# Mutating a nanobody against a Roseburia DUF3848 protein

The target is the DUF3848 domain-containing protein from Roseburia inulinivorans.

Target sequence: MVELYEKIKDCCELELTRRDHQLVKNVKQLIPDIMEFTNMILEPSNFDCDTDMYDTLKAHHMGIIQDLMDGMDNQDEVLVMDSLYGGLLEFISLFLEESE

Starting nanobody, numbered sequentially along the chain: DVQLVESGGGSVQAGGSLRLSCAASGKTSSIKAMGWFRQAPGKEREGVAAGIPVLDYTYYADSVKGRFTVSLDNAENTVYLQMNSLKPEDTALYYCAAGTNFLLFQLDVSYVDYWGQGTQVTVSS

Predicted starting complex, target first:
């Protein structure tokens, strides 16, 4: 999970530094890892919380993935960046903070 | 408003291969995931393989992993299923499926919005 966080962060920060319009291409390399995390979120047995809390977490994650898909489909690098750097990194960080 | 047209079913001996295809037409811009389900007589319809075309991501039921390969053609809204090392227990009616919710990729039948007519796959020992 820490490894995924850092991969996403590095990918987004590379775009912010280079601004070479390779974000969509570079994000495709991360899709297997992002979807592995998504599969973990979609499995309720991985969570020790009530059903309403889990449904809220699941719905939030689904919204992030939908935005990512829309951004990639339309070549909308702003939406891709927002979904990853603002959305998915913050979502993953919820689980990293619990480990502390 | 979405039509799914399947092809490629048939009969084969155990150990053989078949390739299924399914083309979507109509209001295809709403489709977020496509895949394959199957139903043997007396059993519930079960997921086989699916994916999210825009992400080029695929997902498999454990029973077919390593033997079946799903391929997605985002430009043509077409999904393929290459079935290798076929076993008699793979005998079923195979349905193409499409959904407007990407969660179909986990092979959850409740997220299927559109079904094909089904194509029979028969594997004899």
């Amino acid at each position: 999970m820490v490894e995924l966080y850092e991969k996403i962060k590095d990918c987004c920060e590379l775009e912010l530094t280079r601004r070479d319009h390779q974000l969509v291409k570079n994000v495709k390399q991360l899709i297997p890892d992002i979807m592995e995390f998504t599969n973990m979120i979609l499995e309720p047995s991985n969570f020790d919380c009530d059903t309403d809390m889990y449904d809220t977490l699941k719905a939030h994650h689904m919204g992030i993935i939908q935005d990512l898909m829309d951004g990639m489909d339309n070549q909308d690098e702003v939406l891709v960046m927002d979904s990853l750097y603002g959305g998915l990194l913050e979502f993953i960080s919820l689980f990293l903070e619990e480990s502390e | 408003d979405v039509q799914l047209v399947e092809s490629g079913g048939g009969s084969v001996q155990a150990g053989g291969s078949l390739r299924l295809s399914c083309a979507a037409s109509g209001k295809t811009s709403s489709i977020k995931a496509m895949g394959w389900f199957r139903q043997a007589p007396g059993k519930e319809r079960e997921g086989v393989a699916a994916g999210i075309p825009v992400l080029d991501y695929t997902y498999y039921a454990d029973s077919v992993k390593g033997r079946f390969t799903v391929s997605l053609d985002n430009a043509e809204n077409t999904v393929y299923l290459q079935m290798n090392s076929l076993k008699p227990e793979d005998t079923a009616l195979y349905y193409c499926a499409a959904g407007t919710n990407f969660l179909l990729f986990q092979l959850d039948v409740s997220y299927v919005d559109y079904w094909g007519q089904g194509t029979q796959v028969t594997v004899s020992s």

All structures and binding effects here come from computation, not measurement.

## CDR2 and CDR3 side chains

The first mutant carries L55I in the binder's CDR2, where Leu55 rests against target Ile31 and Met69. Predicted engagement of the target wanes sharply, and the starting design remains the reference. No reliable pose emerges. Isoleucine is just as hydrophobic but branches nearer the backbone, so shape may matter here.

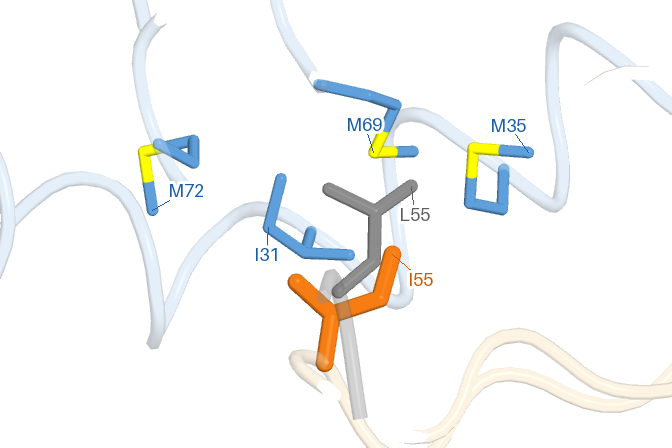
L55I beside target Ile31, Met35, Met69 and Met72, with the old side chain gray, the new one orange and target residues blue. These views use one predicted model apiece and draw its polar contacts as dashes; the text follows the consensus of the predictions, so the two can differ.

L103E and Q106R come together in CDR3. Leu103 contacts target Leu42 and Met62, while Gln106 hydrogen-bonds to target Asn39 and touches Leu42. The prediction places this mutant far above the reference, and both mutations carry forward. The old contacts survive, and salt bridges now join Glu103 to target Lys58 and Arg106 to target Glu43. Matching these charges probably helps, though neither mutation can be credited alone.

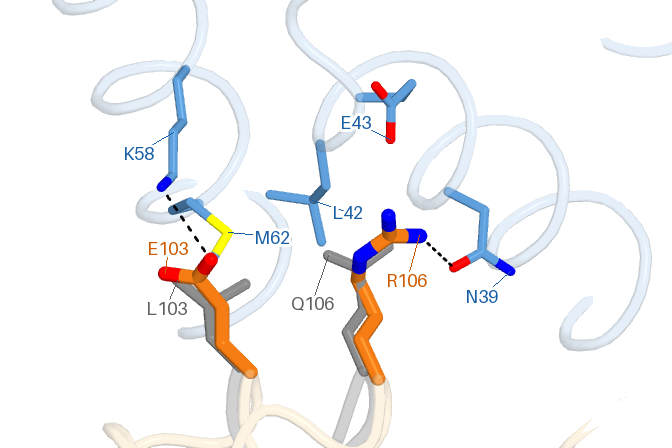
L103E and Q106R with target Asn39, Leu42, Glu43, Lys58 and Met62.

V54L and F105I alter both loops. Val54 sits against target Met69, Met72 and Asp73, and Phe105 against target Met35, Asn39 and Leu42. Modelled association is strongly disfavored relative to the reference, with no dependable placement. Leucine may crowd its site, or isoleucine may fail to cover the ring's footprint.

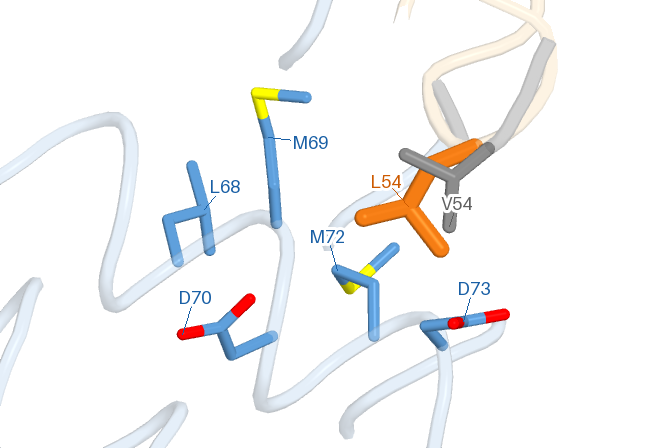
V54L overlaid on the earlier design's pose, near target Leu68, Met69, Asp70, Met72 and Asp73.

Next are D56N and R106H. CDR2's Asp56 has no lasting target contact, whereas Arg106 engages target Asn39, Leu42 and Glu43. With these included, the binder is expected to underperform the reference badly. Its position is uncertain. Histidine, shorter and mostly neutral, would hardly sustain the salt bridge, but D56N may also contribute.

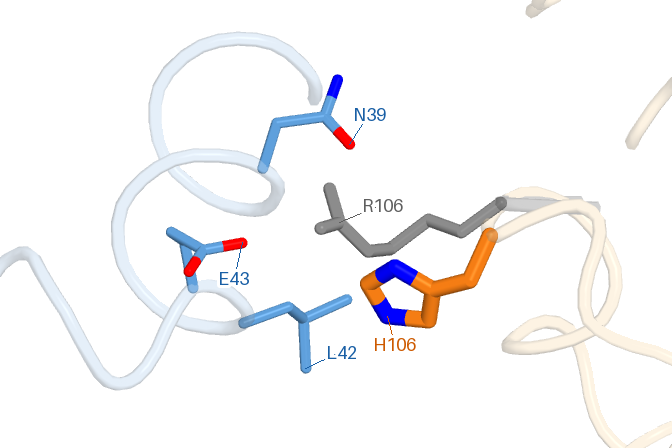
R106H overlaid on the earlier design's pose, near target Asn39, Leu42 and Glu43.

Y57N replaces a CDR2 ring that covers target Ile31, Pro32 and Met35 and hydrogen-bonds to Asn39. Predicted affinity drops steeply, and no convincing complex forms. Asparagine can hydrogen-bond, but probably lacks the necessary reach and nonpolar surface.

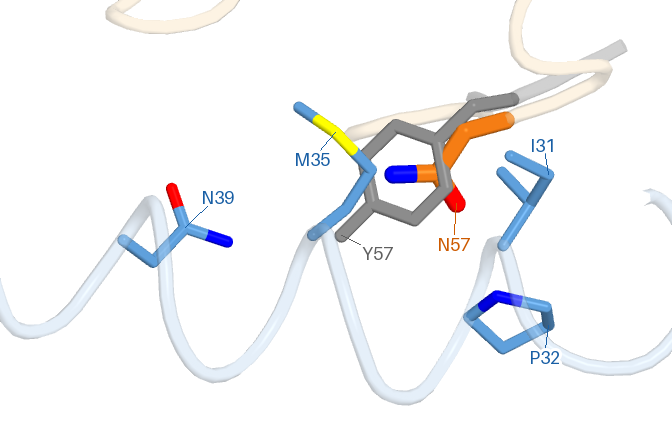
Y57N overlaid on the earlier design's pose, near target Ile31, Pro32, Met35 and Asn39.

## CDR3 and its periphery

S110D changes a CDR3 serine that makes no consistent contact with the target. Computed engagement persists essentially unchanged, and the reference keeps serine. Asp110 also stays clear of the target, which likely explains the indifference.

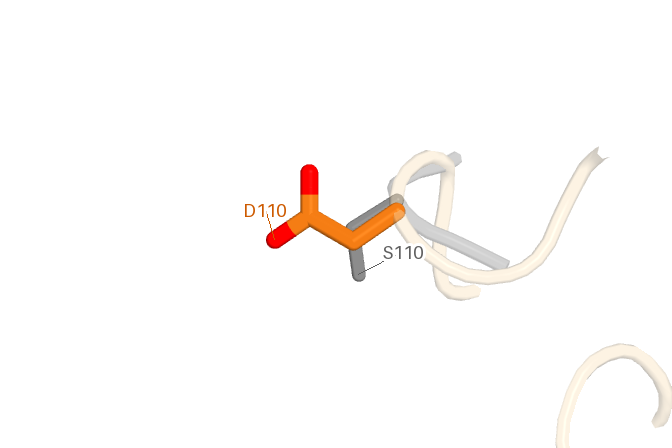
S110D, with no target residue near enough to draw.

Y111E changes the neighboring tyrosine, which only grazes target Lys58. The prediction puts this mutant above the reference, so Glu111 is retained. It forms no persistent contact, leaving the gain unexplained by direct interactions. Longer-range attraction to Lys58 is one possibility.

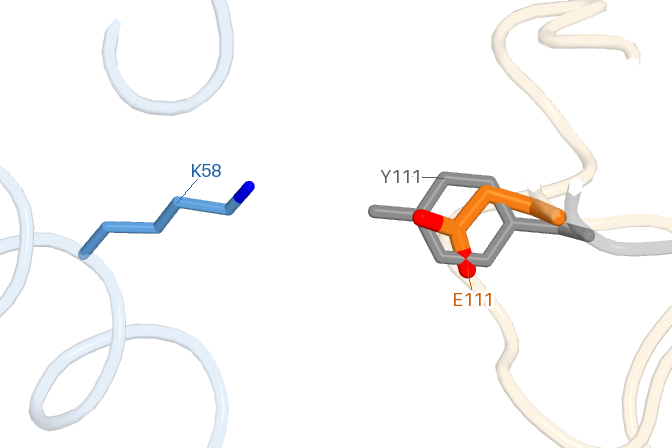
Y111E with target Lys58.

N101R accompanies R106K. The binder's Asn101 brushes target Met62. Arg106 hydrogen-bonds to target Asn39, including its backbone, touches Leu42 and pairs with Glu43. Predicted association is heavily disfavored, and the pose is unresolved. Lysine keeps the charge but may not reproduce arginine's hydrogen bonds; alternatively, the bulky Arg101 may interfere.

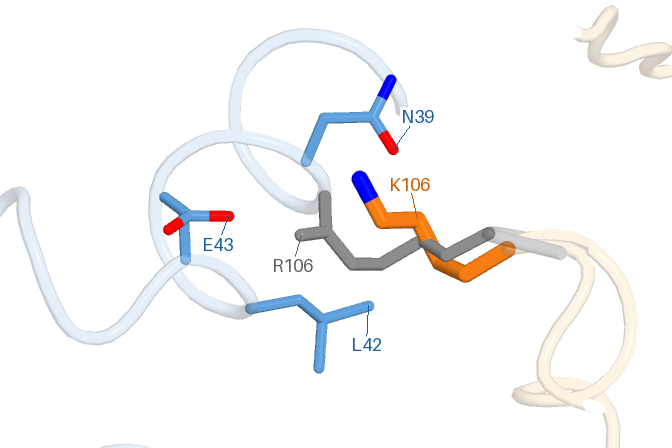
R106K with target Asn39, Leu42 and Glu43.

## The face around target Met35 and Asn39

L55Q alters the binder leucine that now touches target Ile31, Met35 and Met69. With glutamine here, the binder is predicted to fall far short of the reference. No trustworthy pose results. An amide likely suits this greasy patch poorly, and together with L55I this suggests that both shape and hydrophobicity count.

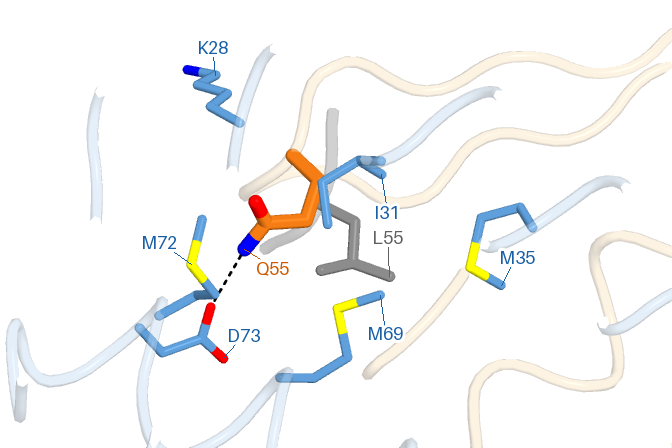
L55Q with target Lys28, Ile31, Met35, Met69, Met72 and Asp73.

F105Y adds a hydroxyl to the CDR3 ring lying against target Met35 and Leu42. Expected affinity increases, and this mutant becomes the reference. Tyr105 keeps both contacts and hydrogen-bonds to target Asn39, while binder Arg106 loses its bond to that residue's backbone. The exchange appears worthwhile, perhaps because the ring gains a polar anchor without much extra bulk.

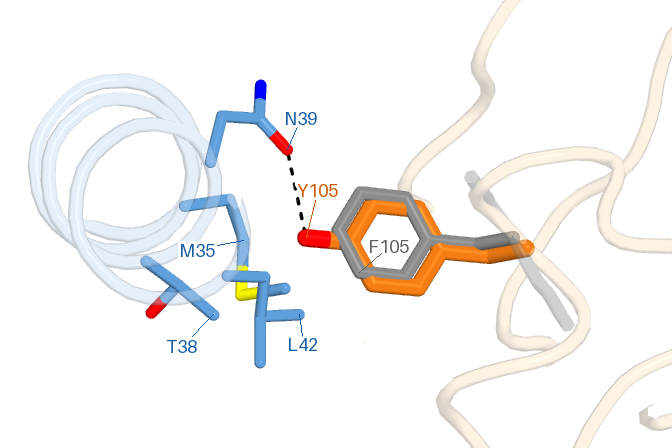
F105Y with target Met35, Thr38, Asn39 and Leu42.

Y57D is paired with N101Q. Tyr57 still spans target Ile31, Pro32, Met35 and Asn39, and Asn101 just reaches target Met62. Modelled engagement weakens greatly. The binder adopts another pose, with Asp57 skimming target Thr56 and Gln101 skimming target Glu97. As with Y57N, losing the ring is a plausible cause, though N101Q is not tested separately.

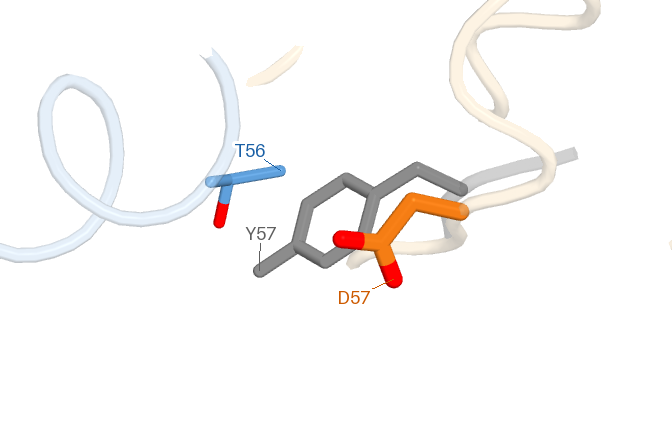
Y57D near target Thr56, with the earlier binder overlaid on this mutant's pose.

L55K and Y57R put positive charges into CDR2. Leu55 contacts target Ile31 and Met69, beside Tyr57 on its Ile31, Pro32, Met35 and Asn39 patch. The computation ranks this mutant far below the reference and yields no credible arrangement. Burying charge against this largely nonpolar surface is probably costly.

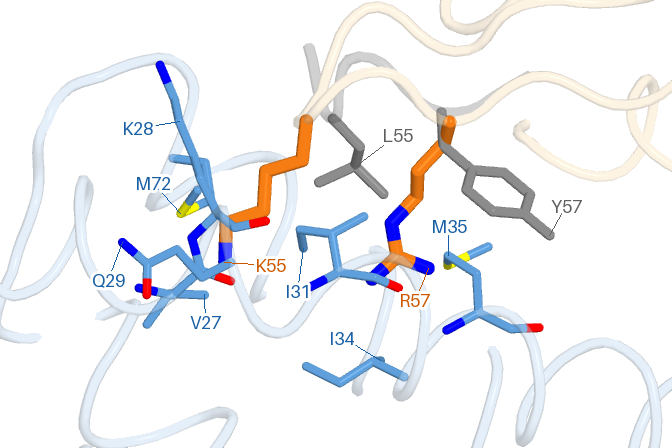
L55K and Y57R overlaid on the earlier design's pose, near target Val27, Lys28, Gln29, Ile31, Ile34, Met35 and Met72.

## Around target Leu42, Met62 and Met69

R106L replaces the binder arginine that touches target Asn39 and Leu42, hydrogen-bonds to the former and pairs with Glu43. Association is predicted to be less favorable than for the reference. Leu106 keeps only the Leu42 contact, and binder Glu103 loses its own contact with Leu42. This single mutation suggests that arginine's polar tip supplies something hydrophobic contact cannot replace.

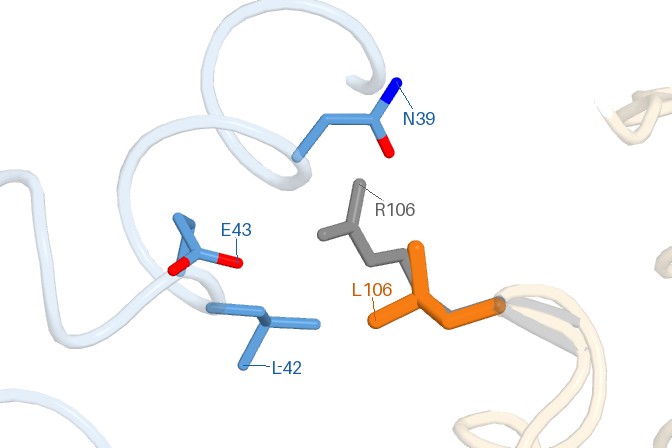
R106L with target Asn39, Leu42 and Glu43.

Y105W enlarges the binder ring that meets target Met35 and Leu42 and bonds to Asn39. With tryptophan included, the binder is expected to trail the reference by a wide margin. No well-defined pose is found. The indole lacks the hydroxyl and may be too broad for this site.

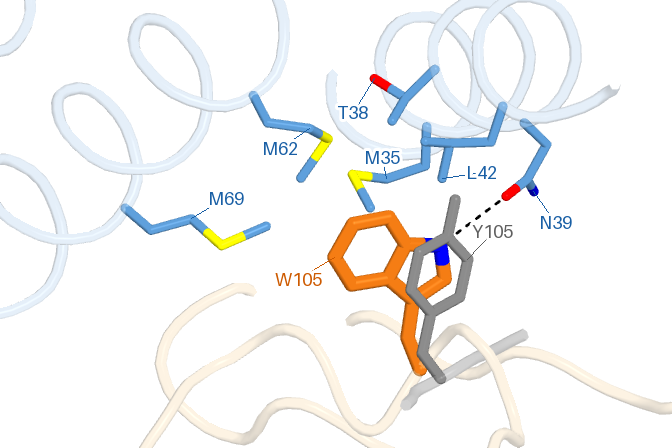
Y105W with target Met35, Thr38, Asn39, Leu42, Met62 and Met69.

F102E changes the CDR3 phenylalanine set against target Met62, Ile65 and Met69. Computed affinity decreases sharply. The binder relocates, leaving Glu102 in glancing contact with target Leu94. A carboxylate is probably a poor substitute for a ring among these hydrophobic side chains.

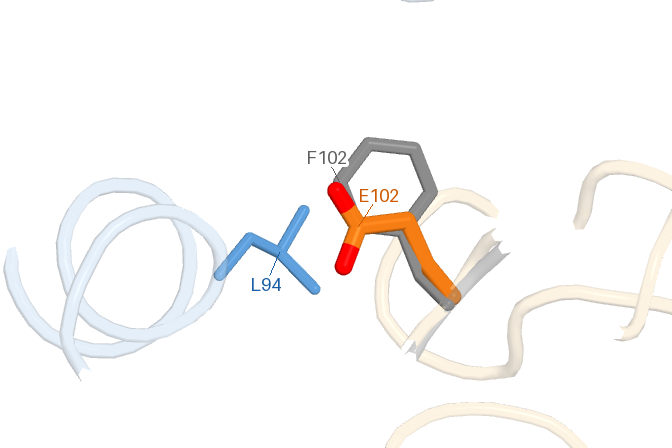
F102E near target Leu94, with the earlier binder overlaid on this mutant's pose.

Y105W is now combined with R106Y. Both original residues hydrogen-bond to target Asn39 and touch Leu42; Tyr105 also meets Met35, and Arg106 pairs with Glu43. Predicted engagement wanes markedly. Trp105 spreads across target Met35, Thr38, Leu42, Met62 and Met69, while Tyr106 touches only Leu42.

Elsewhere, binder Lys32 and Asp56 gain salt bridges to target Asp73 and Lys28, respectively, and binder Leu55 reaches target Met72. However, binder Lys32 and Val54 leave target Met69, and binder Tyr57 leaves target Pro32. The new contacts apparently cannot offset this rearrangement and the polar bonds lost at 105 and 106.

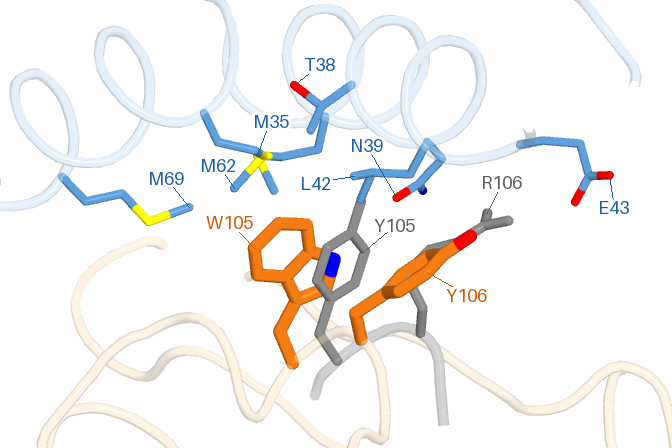
Y105W and R106Y with target Met35, Thr38, Asn39, Leu42, Glu43, Met62 and Met69.

I52Y replaces a CDR2 isoleucine that leans on target Met69. The prediction places this mutant well below the reference by a large margin, without a settled pose. Tyrosine may be too bulky where several binder side chains converge on that methionine.

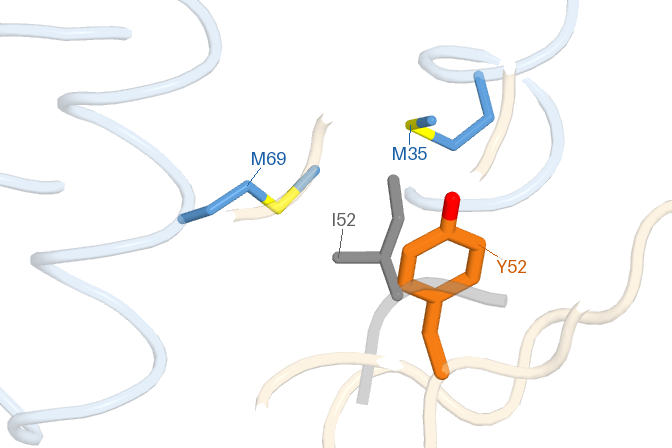
I52Y with target Met35 and Met69.

## What this target wants

The best design carries L103E, F105Y, Q106R and Y111E. It is predicted to bind far better than the start, through a confidently modelled interface.

Final sequence: DVQLVESGGGSVQAGGSLRLSCAASGKTSSIKAMGWFRQAPGKEREGVAAGIPVLDYTYYADSVKGRFTVSLDNAENTVYLQMNSLKPEDTALYYCAAGTNFELYRLDVSEVDYWGQGTQVTVSS

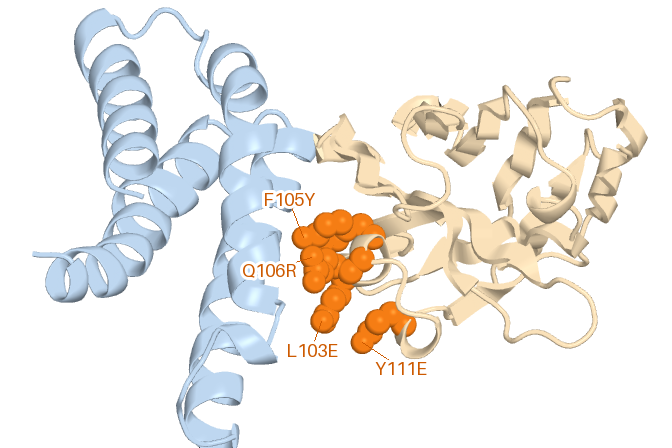
The final complex, with the target pale blue, the binder pale orange and the mutated side chains as orange spheres.

The predictions favor closely fitted hydrophobic side chains over the target's methionine-rich helical face. Binder Ile52, Val54, Leu55 and Phe102 gather around target Met69, with Leu55 extending to Ile31 and Phe102 to Met62 and Ile65. Binder tyrosines at 57 and 105 suit target Met35 and Asn39, offering a ring to the first and a hydrogen bond to the second.

Charge is favored where it has a partner: binder Glu103 with target Lys58, and binder Arg106 with target Glu43, while also bonding to Asn39. Away from steady contact, glutamate is preferred to tyrosine at binder position 111, and position 110 tolerates aspartate.

The predictions argue against small polar or charged replacements for the binder's Leu55, Tyr57 and Phe102, larger side chains at 52 and 105, and giving up Arg106. Even an isomer such as isoleucine at 55 fares poorly, so chemical similarity alone is an unreliable guide.